The target is a bacterial carrier domain-containing protein.

Target sequence: MQRAEIQRQILAILEDLFEFENPGLNDNLRDDHGFDSIDAIELLGEIEKILGFSLTRAEKEKAMTIRTINDILDYIEVVASEHNQ

Starting antibody Fv, numbered sequentially along each chain: VH: EVQLVESGGGLVQPGGSLRLSCAASGFTFSNHIMNWVRQAPGKGLEWVGEIKNKRKSYTTHYAESVKGRFTISRDDSKNSLYLQMNSLKTEDTAVYYCARVGVGPSDGFFYSMYLDPWGQGTTVTVSS VL: DIVMTQTPLSLSVTPGQPASISCKSSQSEQPELLRLFLNWVLQKPGQSPQRLIYEVSKRASGVPDRFSGSGSGTDFTLKISRVEAEDVGVYYCMQLGRKTTFGQGTKLEIK

Predicted starting complex, target first:
């Protein structure tokens, strides 16, 4: 899956499900959009739908450092690449 | 000192209405998600609902047992949380607590959440 | 909704002896992340509830180290290594999620 398509899907989720207003790729999820841990767990479920597989415990722990929308895209690319190995 | 003080409890007949208040002090009230929790006499704790902060557009969520009858609101300029209770039933008899959602330390978007502080509670009795 | 089930519902303990309370959550889609919201709350007689343990095992400020929490997945435990008279009250596990839920409570009494 190419990054442009990942970006399109993630921005759609953030706007439609989480009601972000005009999200920018460098926006901080917590500070700029009020994203909380409940939202984070729900987003993780949406990421699994995009990937088509469940994340491992180790992969979920890596997600704990995500801060920006770009970090979400980077995370998805890394996990998708590692899973296909 | 971080403090929450509930008020407005009393005796009301079934079908009646009552409005509870929770006065907050010692913290930046507008930054916090707030909760109502109740405890019927001799029973355990039951969540009533929440109201999100300004960043979350003050969105509310309710327990099924009170949905449609209770409304949570807040006034950040007065550091106050409210619970409007309509169509009251005898099973709504309880001590009502307000509680603040606190967050654990973190620099990511996953962080722990808890209820602290709790107010001292206000008693609502629904009886003929 | 997530159901929190505590056992036992009542404990009677000789001072200085240990106590253990179990809390089991119903299924969770993200059980490894439930730890972020898993709390223990104490309600002493005649008082409002107070935070005791958060994030499964982290003690709130002022909580003595004889209190410890543990667990993973859906199974959690609160232990008191040596019960003291001031520990009497009702202990609730709870999870703070989309809808917050509490266990039934465990009443701790001194024998």
């Amino acid at each position: 899956m190419q990054r442009a398509e990942i970006q399109r899907q993630i921005l759609a989720i953030l706007e439609d499900l989480f009601e972000f207003e005009n999200p920018g790729l460098n926006d901080n999820l917590r500070d700029d959009h009020g994203f909380d841990s409940i939202d984070a767990i729900e987003l993780l479920g949406e990421i699994e739908k995009i990937l088509g597989f469940s994340l491992t415990r180790a992969e979920k722990e890596k997600a704990m450092t995500i801060r920006t929308i770009n970090d979400i895209l980077d995370y998805i690319e890394v996990v998708a690449s590692e899973h296909n190995q | 000192e971080v403090q929450l003080v509930e008020s407005g409890g009393g005796l009301v007949q079934p079908g009646g209405s009552l409005r509870l208040s929770c006065a907050a002090s010692g913290f930046t009230f507008s930054n916090h998600i707030m909760n109502w929790v109740r405890q019927a006499p001799g029973k355990g704790l039951e969540w009533v609902g929440e109201i999100k902060n300004k960043r979350k557009s003050y969105t509310t969520h309710y327990a099924e047992s009170v949905k449609g009858r209770f409304t949570i609101s807040r006034d950040d300029s007065k550091n106050s949380l409210y619970l409007q209770m309509n169509s009251l039933k005898t099973e709504d008899t309880a001590v009502y607590y307000c509680a603040r959602v606190g967050v654990g330390p973190s620099d990511g978007f996953f962080y722990s959440m808890y209820l602290d502080p709790w107010g001292q509670g206000t008693t609502v009795t629904v009886s003929s | 909704d997530i159901v929190m089930t505590q056992t036992p519902l009542s404990l009677s303990v000789t001072p200085g002896q240990p106590a253990s309370i179990s809390c089991k959550s119903s299924q969770s889609e993200q059980p490894e992340l439930l730890r972020l919201f898993l709390n223990w709350v104490l309600q002493k007689p005649g008082q409002s509830p107070q935070r005791l343990i958060y994030e499964v095992s982290k003690r709130a400020s002022g909580v003595p180290d004889r209190f410890s929490g543990s667990g993973s997945g859906t199974d959690f435990t609160l232990k008191i290594s040596r019960v003291e008279a001031e520990d009497v009250g009702v202990y609730y596990c709870m999870q703070l999620g989309r809808k917050t839920t509490f266990g039934q409570g465990t009443k701790l009494e001194i024998k």

None of these antibodies has been made or assayed; all structures and binding effects are predictions.

## Round 1: heavy-chain Asp107→Asn

The substitution modeled here is heavy-chain Asp107→Asn, and it appears to impair binding. In CDR-H3, the aspartate holds target Arg67 through a salt bridge and a backbone hydrogen bond. Asparagine is similar in size but neutral, so it cannot pair charges. The variant cannot be placed reliably, which leaves the cause uncertain, and the starting design remains the parent sequence.

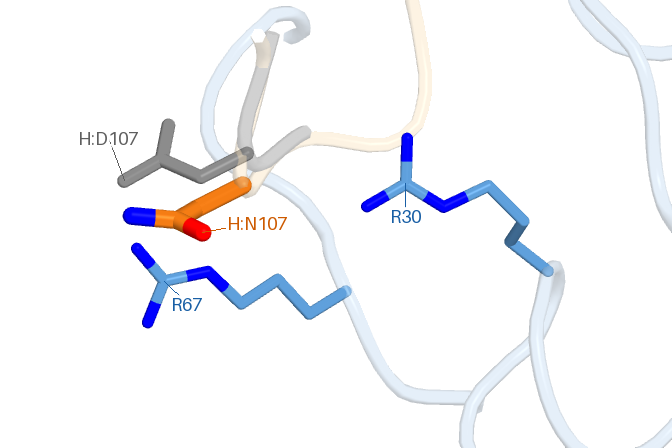
Heavy-chain Asp107→Asn near target Arg30 and Arg67, with the old side chain gray, the new one orange and target residues blue. The close-ups each come from a single predicted structure, whose polar contacts are dashed; the text goes by what most predictions agree on, which may be fewer bonds.

## Round 2: heavy-chain Met113→Trp

Modeling heavy-chain Met113→Trp suggests poorer binding. This CDR-H3 methionine rests against target Ile38, and tryptophan keeps that contact while also reaching target Asp36. However, heavy-chain Lys52 loses its salt bridge to Asp36, and heavy-chain Arg55 loses its hydrogen bond to the backbone of target Asp31. The bulky indole may disturb these polar contacts, and methionine stays.

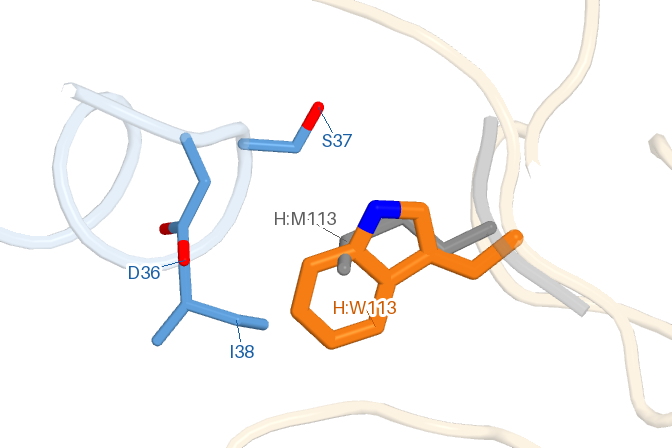
Heavy-chain Met113→Trp beside target Asp36, Ser37 and Ile38.

## Round 3: light-chain Gly97→Arg

The light-chain Gly97→Arg variant is predicted to bind worse. The CDR-L3 glycine only grazes target Ile38. A long, charged side chain may be hard to accommodate beside that hydrophobic residue, although the modeled arrangement is too uncertain to confirm this. Glycine is retained.

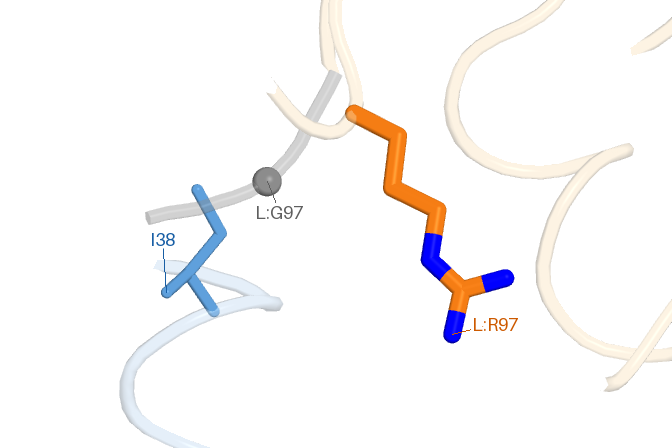
Light-chain Gly97→Arg next to target Ile38.

## Round 4: heavy-chain Tyr111→Leu

Heavy-chain Tyr111→Leu is flagged for a large predicted loss of affinity. The CDR-H3 tyrosine lies against target Arg30 and Asp36, while its backbone hydrogen-bonds to target Ser37. Leucine lacks the flat ring and hydroxyl that plausibly suit this polar surface. Its own contacts cannot be assigned with confidence, and it is not carried forward.

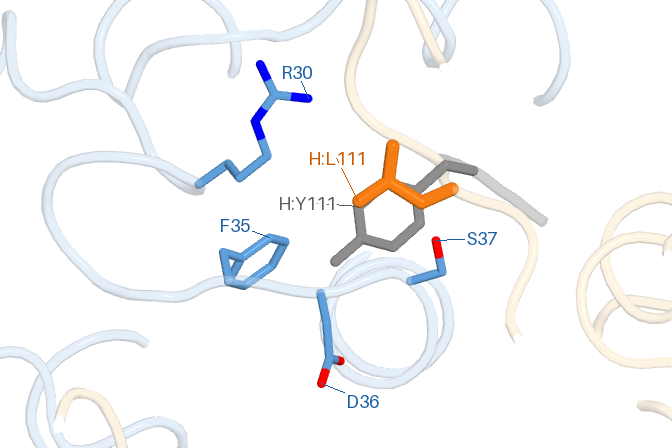
Heavy-chain Tyr111→Leu with target Arg30, Phe35, Asp36 and Ser37.

## Round 5: heavy-chain Lys56→Asn

This round models heavy-chain Lys56→Asn, which appears to weaken binding. From CDR-H2, lysine contacts target Gly34 and forms a salt bridge with target Asp39. The shorter, uncharged asparagine would forfeit that bridge, a likely explanation even though the variant has no dependable structure. The parent sequence keeps lysine.

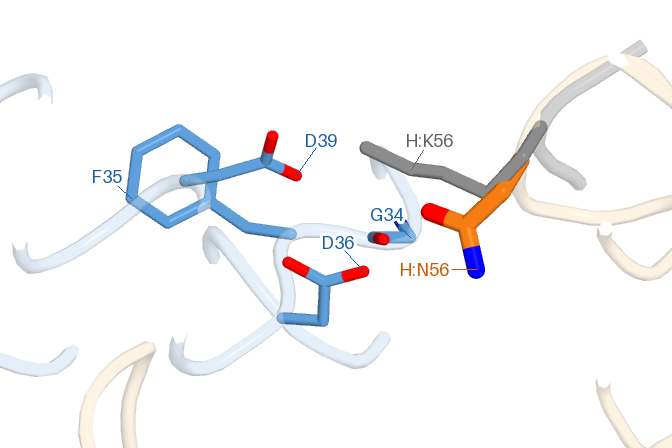
Heavy-chain Lys56→Asn, overlaid on the parent's pose, with target Gly34, Phe35, Asp36 and Asp39.

## Round 6: light-chain Phe37→Tyr

The calculation for light-chain Phe37→Tyr points to poorer binding. This CDR-L1 ring covers target Ser37, Ile38 and Ile41, a largely hydrophobic stretch of helix. Tyrosine adds only a hydroxyl, which could be costly to bury there, but its placement is unresolved. Phenylalanine stays.

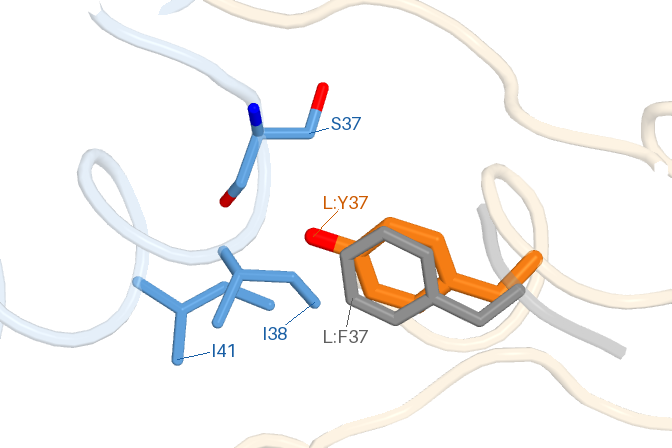
Light-chain Phe37→Tyr alongside target Ser37, Ile38 and Ile41.

## Round 7: heavy-chain Phe109→Ile

The heavy-chain Phe109→Ile variant is predicted to bind far better. At this CDR-H3 position, both residues occupy the hydrophobic pocket formed by target Leu29, Phe35, Ala40 and Ile66. Isoleucine also makes two hydrogen bonds through its backbone, one to target Ser37 and one to the backbone of Ile66. The smaller, β-branched side chain may let the loop settle where its main chain can engage the target. Light-chain Glu32 loses its packing against target Lys60, apparently a tolerable cost. This variant becomes the parent sequence.

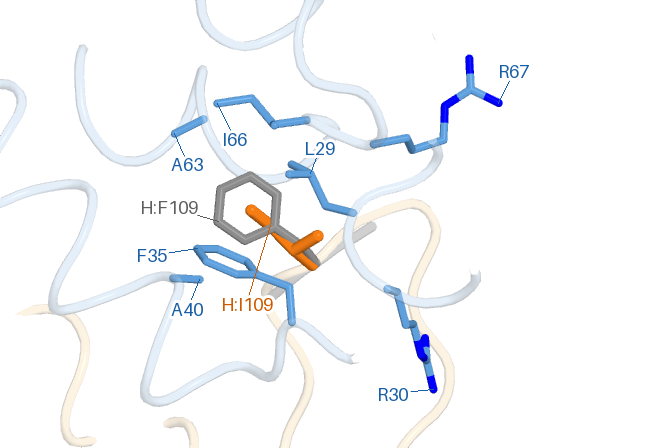
Heavy-chain Phe109→Ile among target residues including Leu29, Phe35, Ala40 and Ile66.

## Round 8: heavy-chain Arg55→Leu

Heavy-chain Arg55→Leu is flagged for a predicted gain in affinity. In the current parent, this CDR-H2 arginine simply leans on target Gly34, with no salt bridge to use its charge. Leucine preserves the contact, and heavy-chain Met113 picks up packing against target Ile38. A less flexible, nonpolar side chain may cover this target loop at lower cost. Leu55 joins Ile109 in the parent sequence.

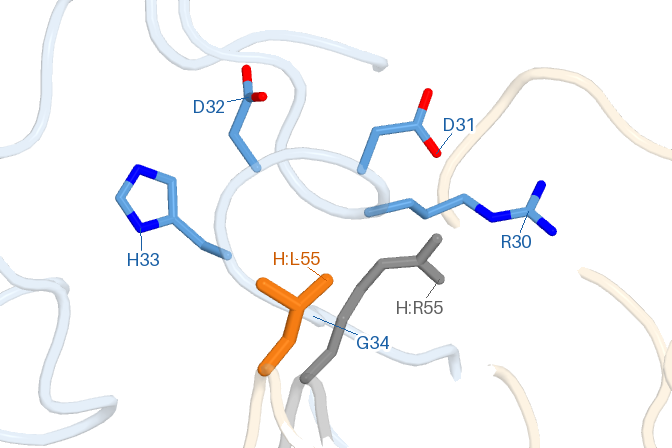
Heavy-chain Arg55→Leu beside the target segment from Arg30 to Gly34.

## Round 9: heavy-chain Phe110→Val

Modeled next is heavy-chain Phe110→Val, and it appears to impair binding severely. The CDR-H3 phenylalanine spans target Ala40, Ile41, Leu44, Ala63 and Met64, whereas valine reaches only Met64. Target Ser37 also loses its hydrogen bond with heavy-chain Ile109 and its packing with heavy-chain Tyr111, and light-chain Gln30 no longer bonds to target Glu48. Valine seems too small to fill this hydrophobic patch or support the neighboring contacts, and it is set aside.

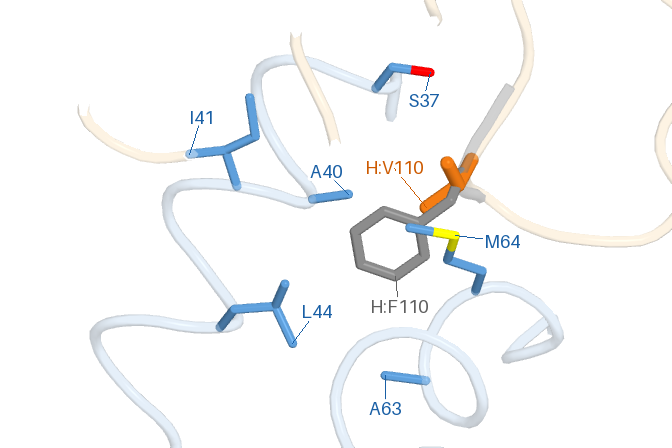
Heavy-chain Phe110→Val with target Ser37, Ala40, Ile41, Leu44, Ala63 and Met64.

## Round 10: light-chain Arg98→Tyr

Modeling light-chain Arg98→Tyr suggests weaker binding. The CDR-L3 arginine lies along target Ile38 and forms salt bridges with target Asp39 and Glu42. Tyrosine makes neither bridge and merely brushes Ile38. Contacts from heavy-chain Tyr111 and Met113 and light-chain Gln30 also lapse. This acidic patch appears to favor a positive partner, and arginine is kept.

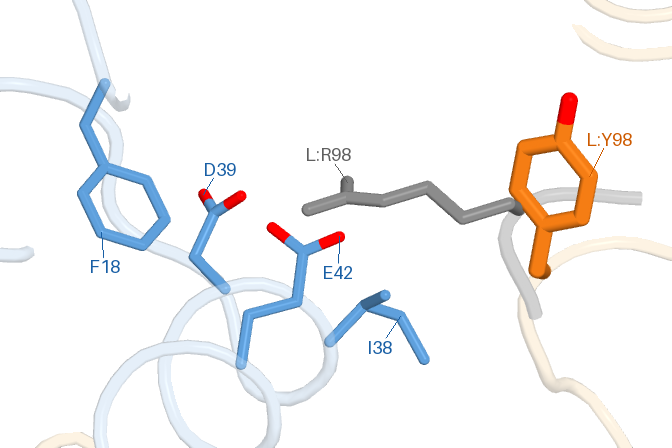
Light-chain Arg98→Tyr near target Phe18, Ile38, Asp39 and Glu42.

## Round 11: heavy-chain Ile109→Thr

The heavy-chain Ile109→Thr variant is expected to bind worse. Threonine, also β-branched, retains contact with target Leu29 and Ile66, including the main-chain hydrogen bond to the latter. It loses target Phe35 and Ala40 and the bond to target Ser37, although heavy-chain Met113 now touches that serine. A smaller, polar residue probably fills the pocket poorly, and isoleucine stays.

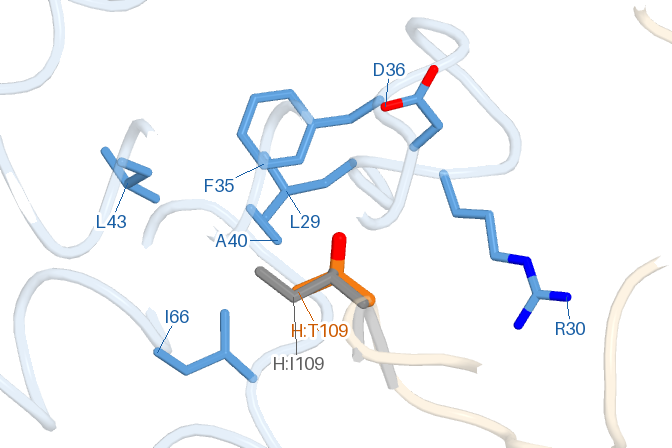
Heavy-chain Ile109→Thr amid target residues including Leu29, Phe35, Ala40 and Ile66.

## Round 12: heavy-chain Ile109→Leu

For heavy-chain Ile109→Leu, the prediction flags a large loss of affinity. Leucine touches all the same pocket residues, adds target Arg30 and keeps the bond to target Ser37, yet the main-chain hydrogen bond with target Ile66 disappears. That bond is present with isoleucine and threonine and absent with phenylalanine and leucine, which suggests that β-branching helps position the backbone. Hydrophobicity alone seems insufficient, and the parent sequence is unchanged.

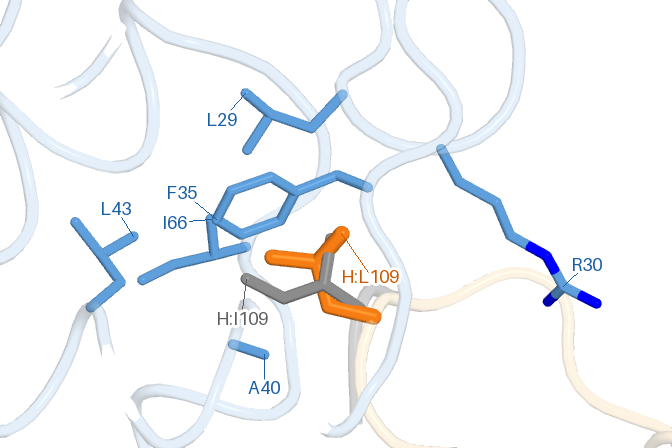
Heavy-chain Ile109→Leu with target Leu29, Arg30, Phe35, Ala40, Leu43 and Ile66.

## Round 13: heavy-chain Tyr111→Lys

The model here carries heavy-chain Tyr111→Lys, which appears to reduce binding. Lysine keeps the hydrogen bond from its own backbone to target Ser37, but lacks tyrosine's second bond to that residue and its packing against target Asp36 and Ser37. It still contacts target Arg30, bringing two positive charges close together. Heavy-chain Met113 gains contact with Ser37, while light-chain Gln30 loses its bond to target Glu48. Lost contacts and repulsion may both contribute, and tyrosine is retained.

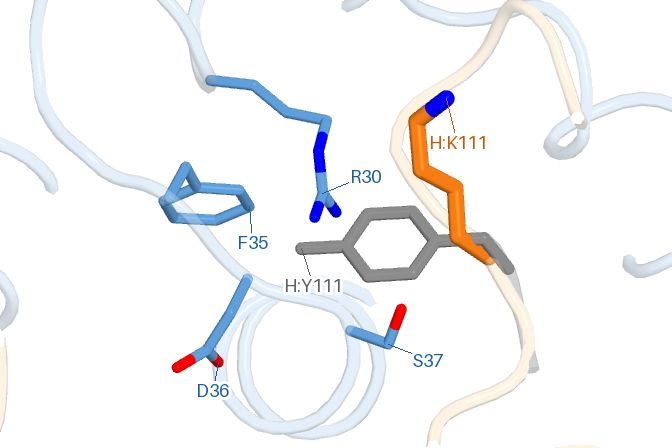
Heavy-chain Tyr111→Lys beside target Arg30, Phe35, Asp36 and Ser37.

## Round 14: heavy-chain Ile33→Tyr

The calculation for heavy-chain Ile33→Tyr suggests better binding. In CDR-H1, isoleucine scarcely reaches target Asp36, whereas tyrosine both packs against it and forms a hydrogen bond. The longer side chain ends in a hydroxyl suited to a carboxylate, which probably explains the gain. Elsewhere, heavy-chain Ile109 trades its bond to target Ser37 for contact with target Arg30. Tyr33 is carried into the parent sequence.

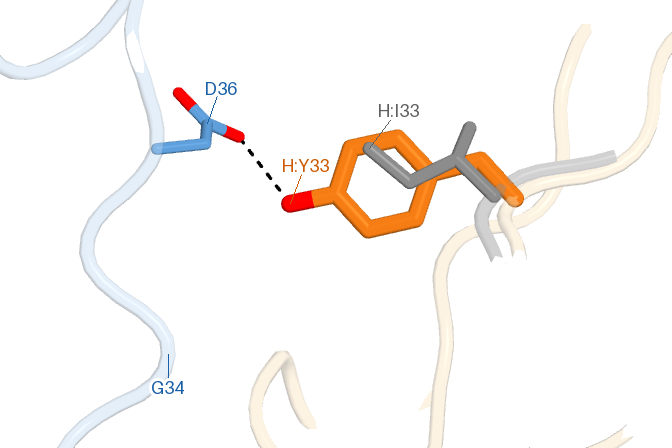
Heavy-chain Ile33→Tyr near target Gly34 and Asp36.

## Round 15: heavy-chain Tyr111→Gln

The heavy-chain Tyr111→Gln variant is predicted to bind less well. Glutamine hydrogen-bonds to target Arg30 and keeps its backbone bond to target Ser37, but gives up the second Ser37 bond and the packing against target Asp36 and Ser37. Heavy-chain Ile109 swaps its Arg30 contact back for a Ser37 bond, and light-chain Arg35 gains a salt bridge with target Glu61, apparently without compensating. Together with leucine and lysine, this result implies that tyrosine's broad coverage is hard to replace, and tyrosine remains.

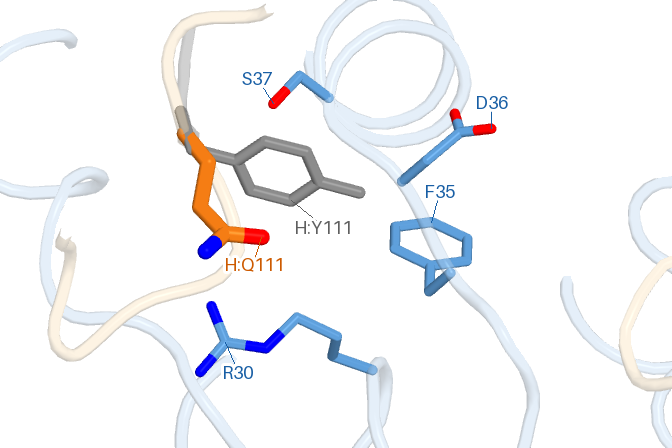
Heavy-chain Tyr111→Gln alongside target Arg30, Phe35, Asp36 and Ser37.

## Round 16: heavy-chain Lys52→Arg

Heavy-chain Lys52→Arg registers as roughly neutral for predicted affinity. The CDR-H2 lysine forms a salt bridge with target Asp36, which arginine hardly contacts. Light-chain Arg98, however, gains a bridge to Asp36 while releasing target Glu42, and heavy-chain Asp107 gains one to target Arg67. The rearranged charge pairs may cancel out, and the parent sequence keeps lysine.

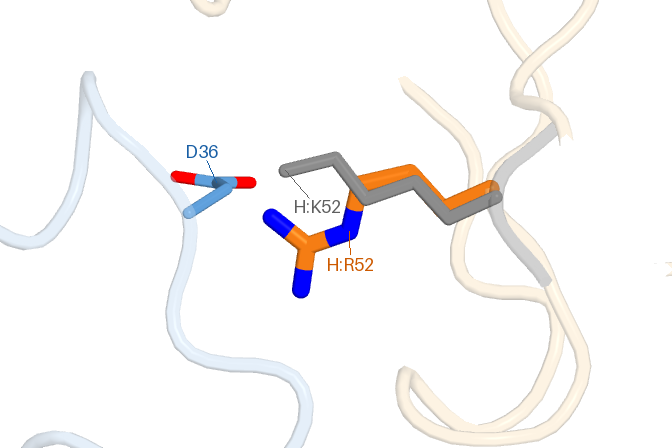
Heavy-chain Lys52→Arg next to target Asp36.

## Round 17: heavy-chain Asp107→Pro

When heavy-chain Asp107→Pro is modeled, binding appears essentially unaffected. In this parent, aspartate holds target Arg67 only through a backbone hydrogen bond, which proline preserves while adding contact with target Thr65. The negative charge therefore seems dispensable here. These contacts do not explain why asparagine fares worse in the starting design, although the surrounding sequence differs. Aspartate is kept.

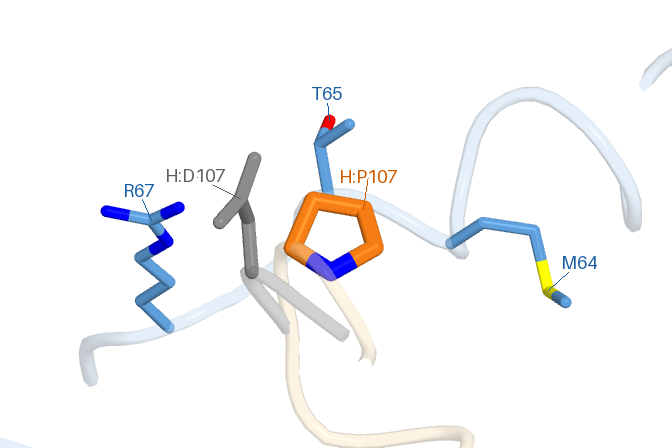
Heavy-chain Asp107→Pro with target Met64, Thr65 and Arg67.

## Final design

The best design of the series carries heavy-chain Ile33→Tyr/Arg55→Leu/Phe109→Ile. It is predicted to bind far better than the starting Fv, and its interface is modeled with confidence.

Final sequence: VH: EVQLVESGGGLVQPGGSLRLSCAASGFTFSNHYMNWVRQAPGKGLEWVGEIKNKLKSYTTHYAESVKGRFTISRDDSKNSLYLQMNSLKTEDTAVYYCARVGVGPSDGIFYSMYLDPWGQGTTVTVSS VL: DIVMTQTPLSLSVTPGQPASISCKSSQSEQPELLRLFLNWVLQKPGQSPQRLIYEVSKRASGVPDRFSGSGSGTDFTLKISRVEAEDVGVYYCMQLGRKTTFGQGTKLEIK

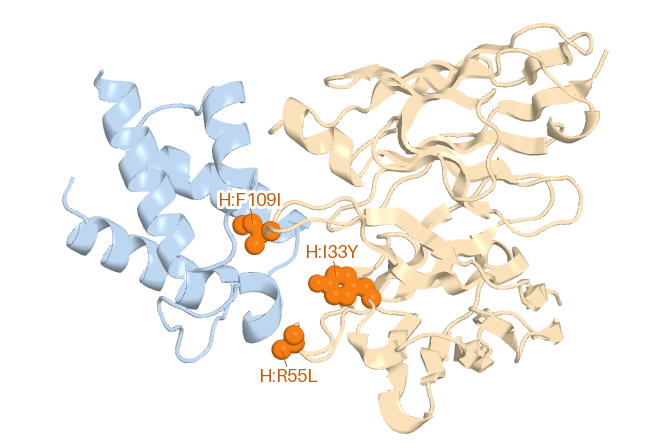
The final complex, with the target pale blue, the antibody pale orange and the side chains that differ from the start as orange spheres.

## What the predictions favor

The predictions favor an interface centered on heavy-chain positions 109 to 111. Position 109 does best with isoleucine, hydrophobic and β-branched, which fills the pocket around target Leu29 and Phe35 while its backbone pairs with target Ile66. Position 110 favors a large hydrophobic ring reaching from target Ile41 to Met64, and position 111 favors tyrosine across target Arg30, Asp36 and Ser37.

Around this core, the target's acidic residues are best met by positive charges and hydrogen-bond donors: heavy-chain Tyr33 and Lys52 at Asp36, heavy-chain Lys56 at Asp39, and light-chain Arg98 at Asp39 and Glu42. Over target Gly34, heavy-chain position 55 prefers leucine to an unpaired arginine. Heavy-chain positions 52 and 107 allow some latitude, accepting arginine and proline respectively, though asparagine at 107 is disfavored in the starting design.

The models argue most strongly against leucine at heavy-chain 109 or 111 and against shrinking heavy-chain Phe110. They also disfavor removing the positive charges facing target Asp39, and adding bulk or polarity around target Ile38 at heavy-chain 113 or light-chain 37 and 97.